# How Does a Nanobody Meet a Surface That Is Both Greasy and Charged?

Our target is the molybdopterin synthase sulfur carrier subunit from bacteria, a small protein whose tail carries sulfur for building the molybdenum cofactor. The site poses a chemical problem: aromatic, aliphatic and proline side chains lie close to acids and an arginine. Which parts of a binder should be greasy, which polar, and how large may each be? Structures and outcomes alike are computed here; nothing was measured.

Target sequence: MFNVTVEYFASLREQSGVDQEQVQVRARNYLELYRELQSKHGFDLDAAHVQVAVNDEFTLMSHPVQEGVRVVFIPPIAGG

Starting nanobody: EVQLVESGGGLVQAGGSLRLSCVASGITIKHDIMAWYRQPPGNERDWVATIRARSTLYADSVKGRFTVSRDNAKNTLYLQMNSLEPEDTATYYCWDITHDIWGQGTLVTVSS

In silico complex, binder last:
């Protein structure tokens, strides 16, 4: 169980309706975290097209979640 | 008014280099997530690079050849493009993802 802060931008901010949220999750890596939040908010974007930064450093979606991190999911340009 | 203005594009021979600038006004980009995209003639915009703080990601097609940097004192994002190939021909755009604002683009043409 991890407490994390997640920030949203562009389409993810629009679809979630918030700029950021604090969540308590059991996700083991950032891919699982994204998919959990995708289910919660109804994000249209497939995880394969989303970039993740943790505490201001880009990382792999497969990287383990850590307690207290600030996570940013960055969408690509979507059909534009 | 909030604007991003790209510049530095032009005609260059294959193997050459260019440095693009994206100057922001009306906002401060120091803490923003910024990206470069490009649109080859007759195609959709393709992702080139994204920067947050000092961490960067690059598309595989440009890794090792392109470098993104930011000069906070000048409120400017840069794209250094080395070893240019004809396939790099495109209009290059900067995107402030944090504020969801695009520049108007600067054309880069790489000739053989």
């Amino acid at each position: 169980m991890f407490n994390v802060t997640v920030e949203y931008f562009a389409s993810l901010r629009e679809q979630s309706g918030v700029d950021q949220e604090q969540v308590q999750v059991r996700a083991r890596n950032y891919l699982e975290l994204y998919r959990e939040l995708q289910s919660k908010h109804g994000f249209d974007l497939d995880a394969a097209h989303v970039q993740v930064a943790v505490n201001d450093e880009f990382t792999l979606m497969s990287h383990p979640v850590q307690e207290g991190v600030r996570v940013v999911f960055i969408p690509p340009i979507a059909g534009g | 008014e909030v604007q991003l203005v790209e510049s530095g594009g032009g005609l260059v021979q294959a193997g050459g280099s260019l440095r693009l600038s994206c100057v922001a006004s009306g906002i401060t980009i120091k803490h923003d997530i910024m990206a470069w995209y490009r649109q080859p003639p007759g195609n959709e915009r393709d992702w080139v690079a994204t920067i947050r703080a000092r961490s960067t990601l690059y598309a595989d097609s440009v890794k090792g050849r392109f470098t993104v940097s930011r000069d906070n004192a000048k409120n400017t994002l840069y794209l250094q493009m080395n070893s240019l190939e004809p396939e790099d021909t495109a209009t290059y755009y900067c995107w402030d993802i944090t504020h969801d604002i695009w520049g108007q683009g600067t054309l880069v043409t790489v000739s053989s």

Both chains are numbered sequentially, so nanobody numbers follow no antibody scheme. On the target, Phe9, Phe58, Ile74, Pro76 and Ile77 supply greasy surface, while Arg13, Glu14, Asp56 and Glu57 supply charge. In the starting model, the binder's CDR2 faces Gln51 and the Asp56–Phe58 stretch, and its CDR3 faces Phe9, Ala10 and the Ile74–Ile77 stretch. Each round compares a variant with the reference, the best design so far.

## 1. Ala53Lys

Q: Binder residue 53, in CDR2, touches the target's Asp56. What happens if this small side chain becomes a long, positive one?

A: Ala53Lys is predicted to leave affinity about unchanged, so the starting design remains the reference. Lys53 keeps the contact with Asp56 and adds a salt bridge to it. The opposite charges match, yet the modelled gain is nil; perhaps the cost of burying charge offsets it.

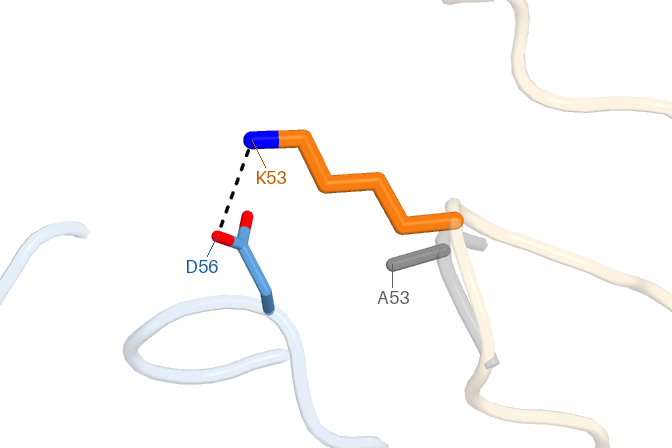
Ala53Lys in close-up, with the old side chain gray, the new one orange and target residue Asp56 blue. Dashes in these pictures mark polar contacts in a single prediction; a bond that most other predictions lack is treated as absent in the text.

## 2. Leu57Ala

Q: Leu57, also in CDR2, lies against the target's Gln51 and Phe58. What if it is cut back to alanine?

A: Leu57Ala is expected to reduce affinity, and the reference stands. The variant's placement is too uncertain for its new contacts to be read. A likely reason is size: alanine offers less greasy surface to Phe58 than leucine does.

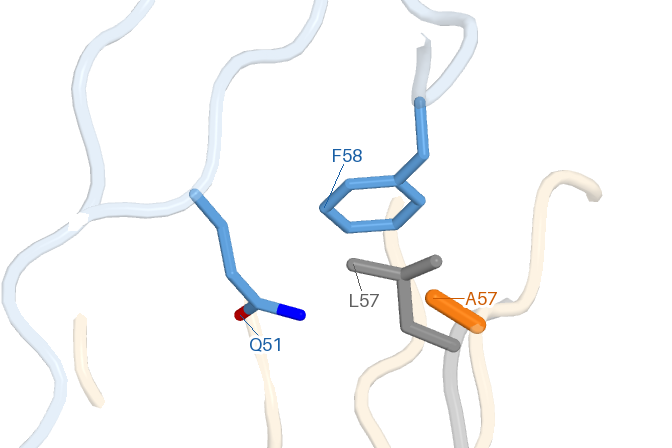
Leu57Ala in close-up, with target residues Gln51 and Phe58.

## 3. Asp100Arg

Q: Asp100, in CDR3, sits near the target's Glu14, acid beside acid. What does reversing its charge do?

A: Asp100Arg ranks lower than the reference, which is kept. Removing the like charges sounds helpful, but the model gives no dependable contacts for Arg100. One possible reason is that the target's own Arg13, next to Glu14 in the chain, disfavors another positive charge.

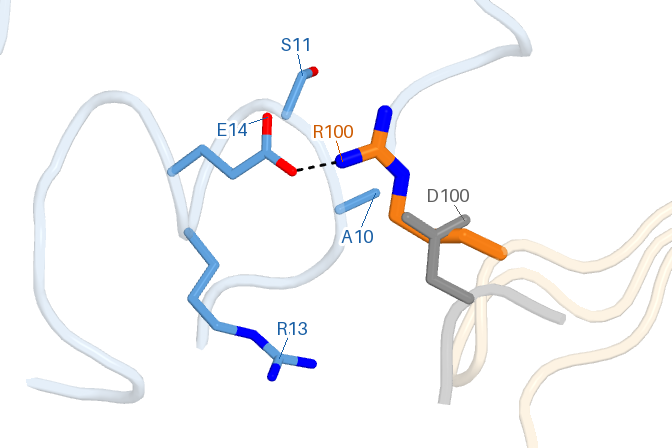
Asp100Arg in close-up, with target residues Ala10, Ser11, Arg13 and Glu14.

## 4. Ala53Ser

Q: Back to position 53, beside the target's Asp56. What does a small polar side chain do there?

A: With Ala53Ser, predicted binding is essentially the same, and the reference does not change. Ser53 touches Asp56 just as Ala53 does. The two side chains are close in size, and the added hydroxyl brings no new modelled contact.

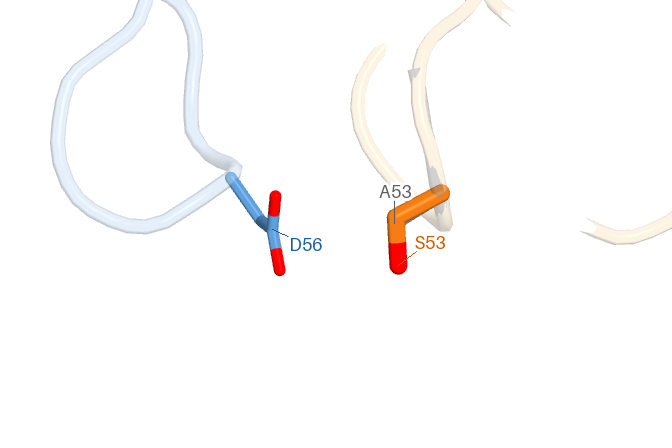
Ala53Ser in close-up, with target residue Asp56.

## 5. Ile51Val/Thr98Lys

Q: Two mutations come together. Ile51, in CDR2, only grazes the target's Phe58; Thr98, in CDR3, rests against Phe9, and its backbone hydrogen-bonds to Arg13. What follows from trimming one and charging the other?

A: Ile51Val/Thr98Lys is predicted to destabilize the complex strongly, and the reference is retained. Neither new residue has a placement clear enough to interpret. A positive charge near Phe9 and Arg13 may be unwelcome, but the pair cannot be separated.

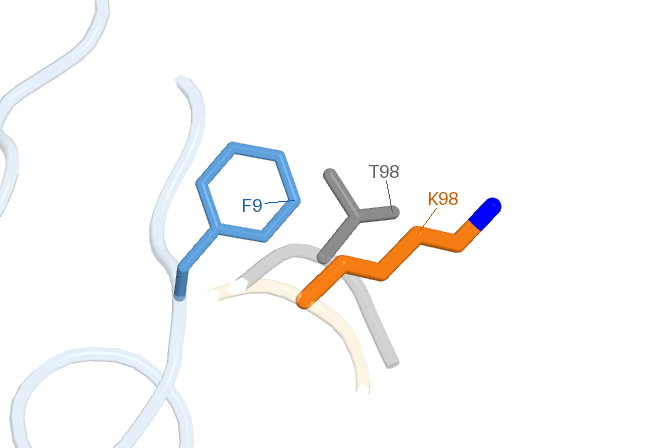
Thr98Lys in close-up, with target residue Phe9.

## 6. Ser55Thr

Q: Ser55, in CDR2, touches the target's Glu57 and Phe58, and its side chain hydrogen-bonds to the backbone of Phe58. Does threonine, which also has a hydroxyl, serve as well?

A: Ser55Thr is predicted to bind more weakly, so the reference holds. The new contacts cannot be read with confidence. Since the hydroxyl is still present, the extra methyl group may be what fits poorly.

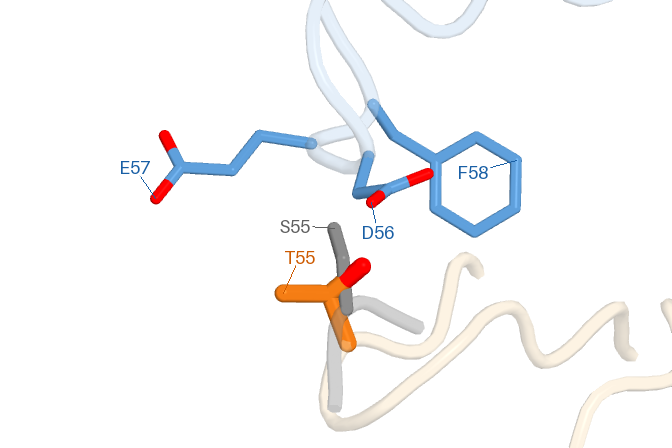
Ser55Thr in close-up, with target residues Asp56, Glu57 and Phe58.

## 7. Arg52Ile/Leu57Ala

Q: Arg52, in CDR2, makes salt bridges to the target's Glu7 and Asp56 and also touches Phe58. What happens when it becomes isoleucine while Leu57 becomes alanine?

A: Arg52Ile/Leu57Ala is expected to enhance affinity greatly, and this double variant becomes the new reference. The salt bridges go, and Ile52 lies against Ala53, Asp56 and Phe58. Ala57 keeps Phe58 but gives up Gln51; Thr50 loses its hydrogen bond to Gln51, and Ile97 moves from Ile74 to Phe9.

Leu57Ala alone ranks lower in round 2, so the gain needs Arg52Ile, either by itself or in partnership. An uncharged side chain may suit Ala53 and Phe58 better than arginine.

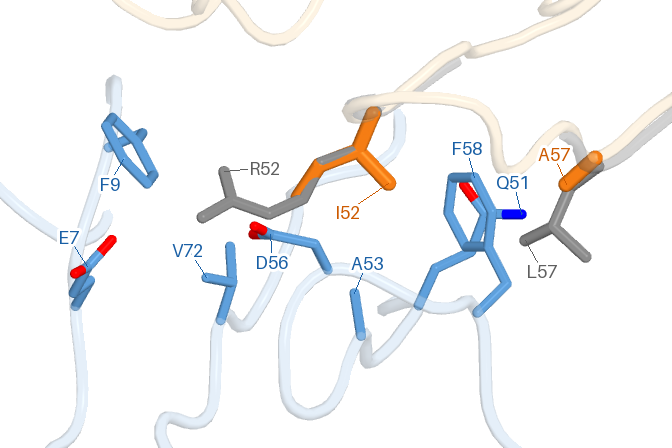
Arg52Ile/Leu57Ala in close-up, with target residues Glu7, Phe9, Gln51, Ala53, Asp56, Phe58 and Val72.

## 8. Ile52Leu

Q: Ile52 now touches the target's Ala53, Asp56 and Phe58. Can leucine, equally greasy and of equal size, replace it?

A: Ile52Leu is predicted to destabilize the complex relative to the reference, which stays. Leu52 keeps Asp56 and Phe58 and gains Glu57, but loses Ala53. With greasiness and size matched, the difference probably lies in where the side chain branches.

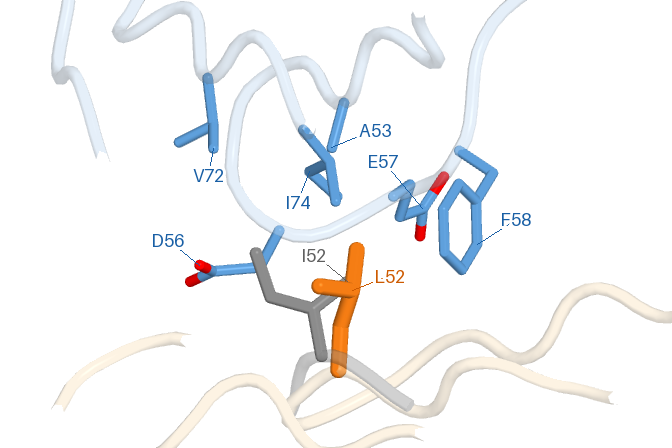
Ile52Leu in close-up, with target residues Ala53, Asp56, Glu57, Phe58, Val72 and Ile74.

## 9. Ile52Phe/Trp95Phe

Q: Ile52 lies by the target's Ala53, Asp56 and Phe58, while Trp95, in CDR3, covers Ala10 and Ile77. What if both become phenylalanine?

A: Predicted binding is far weaker with Ile52Phe/Trp95Phe, and the reference is unchanged. Neither phenylalanine settles into a trustworthy modelled position. One site receives a larger side chain and the other a smaller one; either change could hurt, and this round cannot say which does.

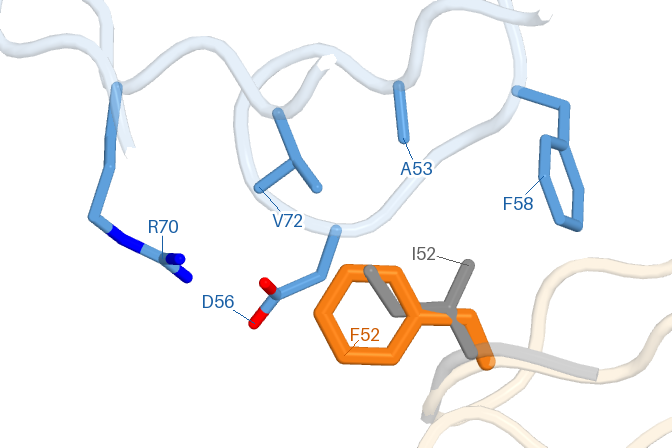
Ile52Phe in close-up, with target residues Ala53, Asp56, Phe58, Arg70 and Val72.

## 10. Ala53Ile/Ile97Asp

Q: Ala53 touches the target's Asp56, and Ile97, in CDR3, touches Phe9. What if the first grows greasier and the second becomes an acid?

A: Ala53Ile/Ile97Asp ranks far lower, leaving the reference in place. The model does not fix the new contacts reliably. A charged aspartate is a poor match for greasy Phe9, which may contribute, though the share of Ala53Ile stays unknown.

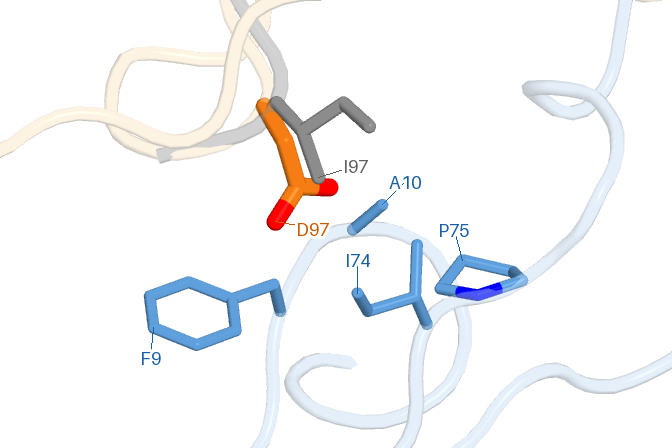
Ile97Asp in close-up, laid onto the earlier design's pose, with target residues Phe9, Ala10, Ile74 and Pro75.

## 11. Ala53Lys/Ile97Leu

Q: Lysine returns at position 53, now alongside leucine at position 97. How does this pair fare against Ala53 and Ile97?

A: Ala53Lys/Ile97Leu is expected to reduce affinity, and the reference is kept. Lys53 touches Asp56 without the salt bridge seen in round 1. Leu97 holds Phe9 and adds Ile74 and Pro75, so the contacts do not explain the loss, nor can it be assigned to one mutation.

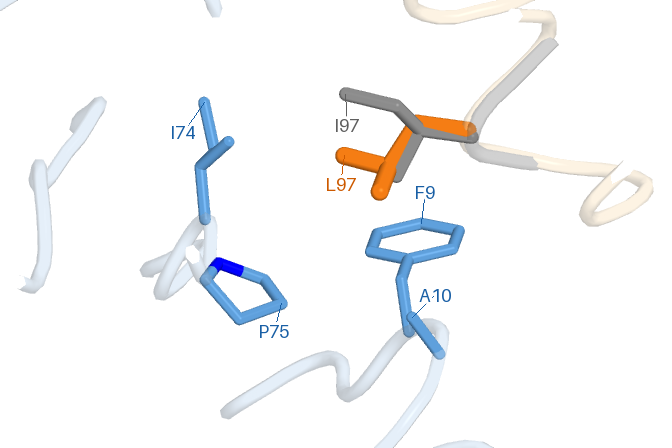
Ile97Leu in close-up, with target residues Phe9, Ala10, Ile74 and Pro75.

## 12. Thr98Asp

Q: Thr98 touches the target's Phe9, with its backbone bonded to Arg13. What does a negative side chain do here?

A: Thr98Asp is predicted to bind more weakly than the reference, which remains. Both contacts survive, so they do not account for the drop. A charge set against greasy Phe9 may carry a cost that a contact list does not show.

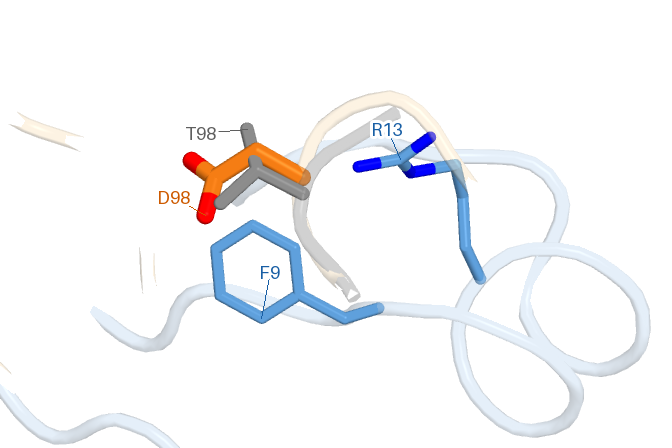
Thr98Asp in close-up, with target residues Phe9 and Arg13.

## 13. Ala53Gly

Q: Ala53 still rests against the target's Asp56. What if its side chain is removed altogether?

A: Ala53Gly is predicted to stabilize the complex, and it joins Arg52Ile and Leu57Ala in the new reference. Gly53 hardly meets Asp56 at all. Contact at this position therefore seems dispensable, and having less bulk beside the acid may help.

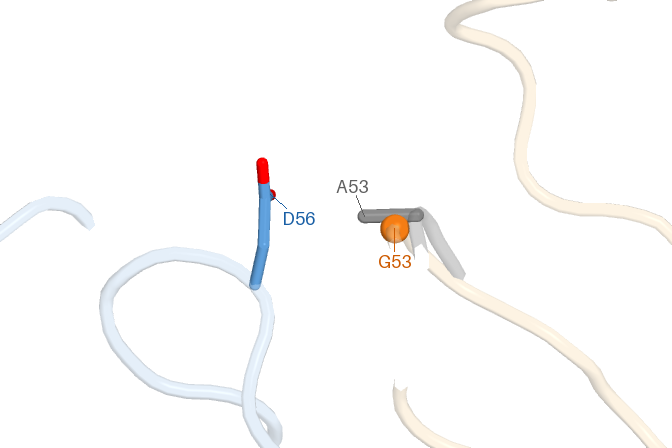
Ala53Gly in close-up, with target residue Asp56.

## 14. Arg54Lys/Thr98Ile

Q: Arg54, in CDR2, has no steady contact with the target; Thr98 touches Phe9. What if one positive residue replaces another while Thr98 turns greasy?

A: With Arg54Lys/Thr98Ile, predicted binding is far weaker, and the reference stands. Lys54 also lacks a steady contact, while Ile98 keeps Phe9 and the backbone hydrogen bond to Arg13. Nothing in these contacts explains so large a loss, and the two mutations remain entangled.

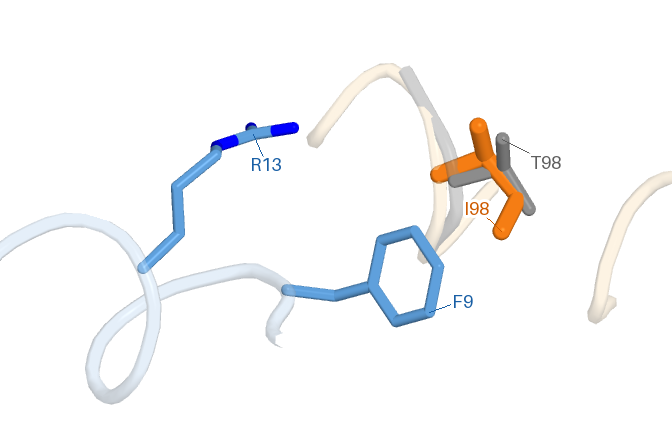
Thr98Ile in close-up, with target residues Phe9 and Arg13.

## 15. Ile97Tyr

Q: Ile97 touches only the target's Phe9. Could a large aromatic side chain reach further?

A: Ile97Tyr ranks lower, and the reference is not replaced. Tyr97 does reach further, touching Phe9, Ala10, Ile74 and Pro75, and its side chain hydrogen-bonds to the backbone of Phe73. But its neighbors shift: Ile33 trades Phe9 for Val72, Trp95 loses Ala10, and Trp102 loses Ile77. Tyrosine's bulk may win local contacts at their expense.

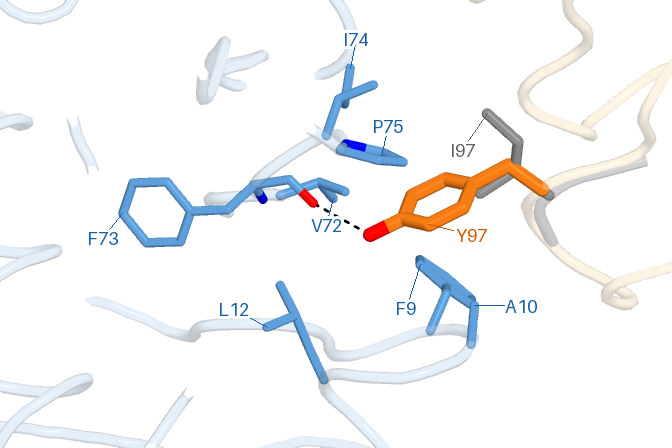
Ile97Tyr in close-up, with target residues Phe9, Ala10, Leu12, Val72, Phe73, Ile74 and Pro75.

## 16. Arg54Pro/Thr56Asp

Q: Arg54 has no steady contact, and Thr56, also in CDR2, only brushes the target's Phe58. What do a proline and an acid do in their places?

A: Arg54Pro/Thr56Asp is predicted to destabilize the complex severely, so the reference stays. Pro54 lightly meets Asp56, and Asp56 of the binder still just brushes Phe58. Exchanging a positive for a neutral residue and adding an acid may suit this acidic part of the target badly, but the shares are unknown.

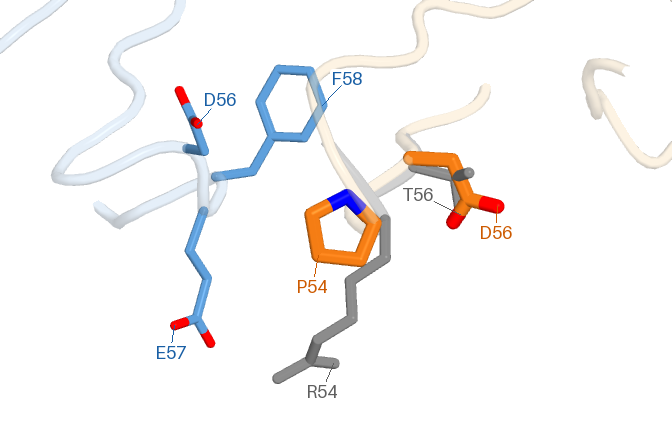
Arg54Pro/Thr56Asp in close-up, with target residues Asp56, Glu57 and Phe58.

## 17. Ile97Met

Q: At position 97, facing the target's Phe9, what does a longer, flexible, greasy side chain do?

A: Ile97Met is expected to reduce affinity greatly, and the reference is again retained. Met97 keeps Phe9 and adds Ile74 and Pro75, while the neighboring Thr98 loses its backbone hydrogen bond to Arg13. That loss may matter more than the added greasy contact.

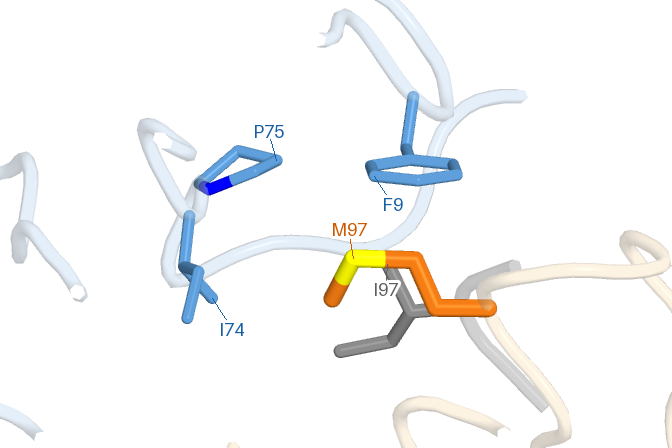
Ile97Met in close-up, with target residues Phe9, Ile74 and Pro75.

## What does this target want from a binder?

The best design overall is the one from round 13, carrying Arg52Ile, Leu57Ala and Ala53Gly. Its predicted binding is far stronger than the start's, though its modelled interface is only moderately confident.

Final nanobody: EVQLVESGGGLVQAGGSLRLSCVASGITIKHDIMAWYRQPPGNERDWVATIIGRSTAYADSVKGRFTVSRDNAKNTLYLQMNSLEPEDTATYYCWDITHDIWGQGTLVTVSS

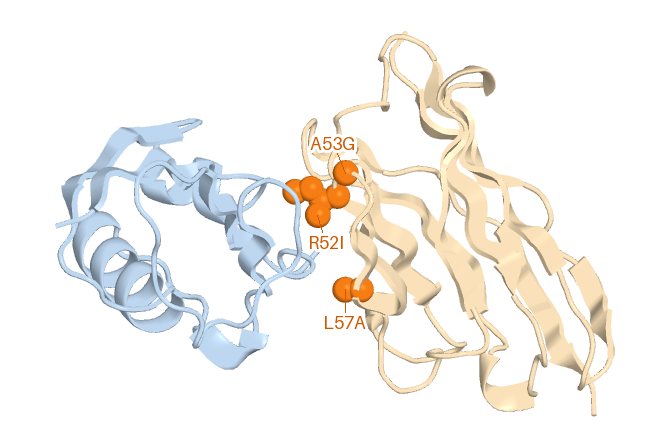
The whole final complex, with the target pale blue, the binder pale orange and the side chains that differ from the start as orange spheres.

The predictions favor a compact, mostly uncharged CDR2. Position 52 prefers isoleucine against Ala53, Asp56 and Phe58; leucine is weaker, and phenylalanine fails only in a paired test. Position 53 does best as glycine, with alanine, serine and lysine about equal in the starting design. Alanine at 57 is favored together with Ile52, not alone in the starting design. Ser55, bonded to the backbone of Phe58, should stay serine.

In CDR3, position 97 favors isoleucine against Phe9: tyrosine and methionine lose despite extra contacts, and leucine and aspartate lose in pairs. Thr98 is best left alone; aspartate is weaker by itself, while lysine and isoleucine appear only in losing pairs. Asp100 is preferred to arginine, despite nearby Glu14. Trp95 covers Ala10, Pro76 and Ile77, and Tyr37 reaches Ile77 and its backbone, but Trp95 is tested only in a pair and Tyr37 not at all.

What should a designer avoid? The predictions warn against charge facing Phe9, against bulk added where the fit is already close, and against judging a mutation by its number of contacts alone.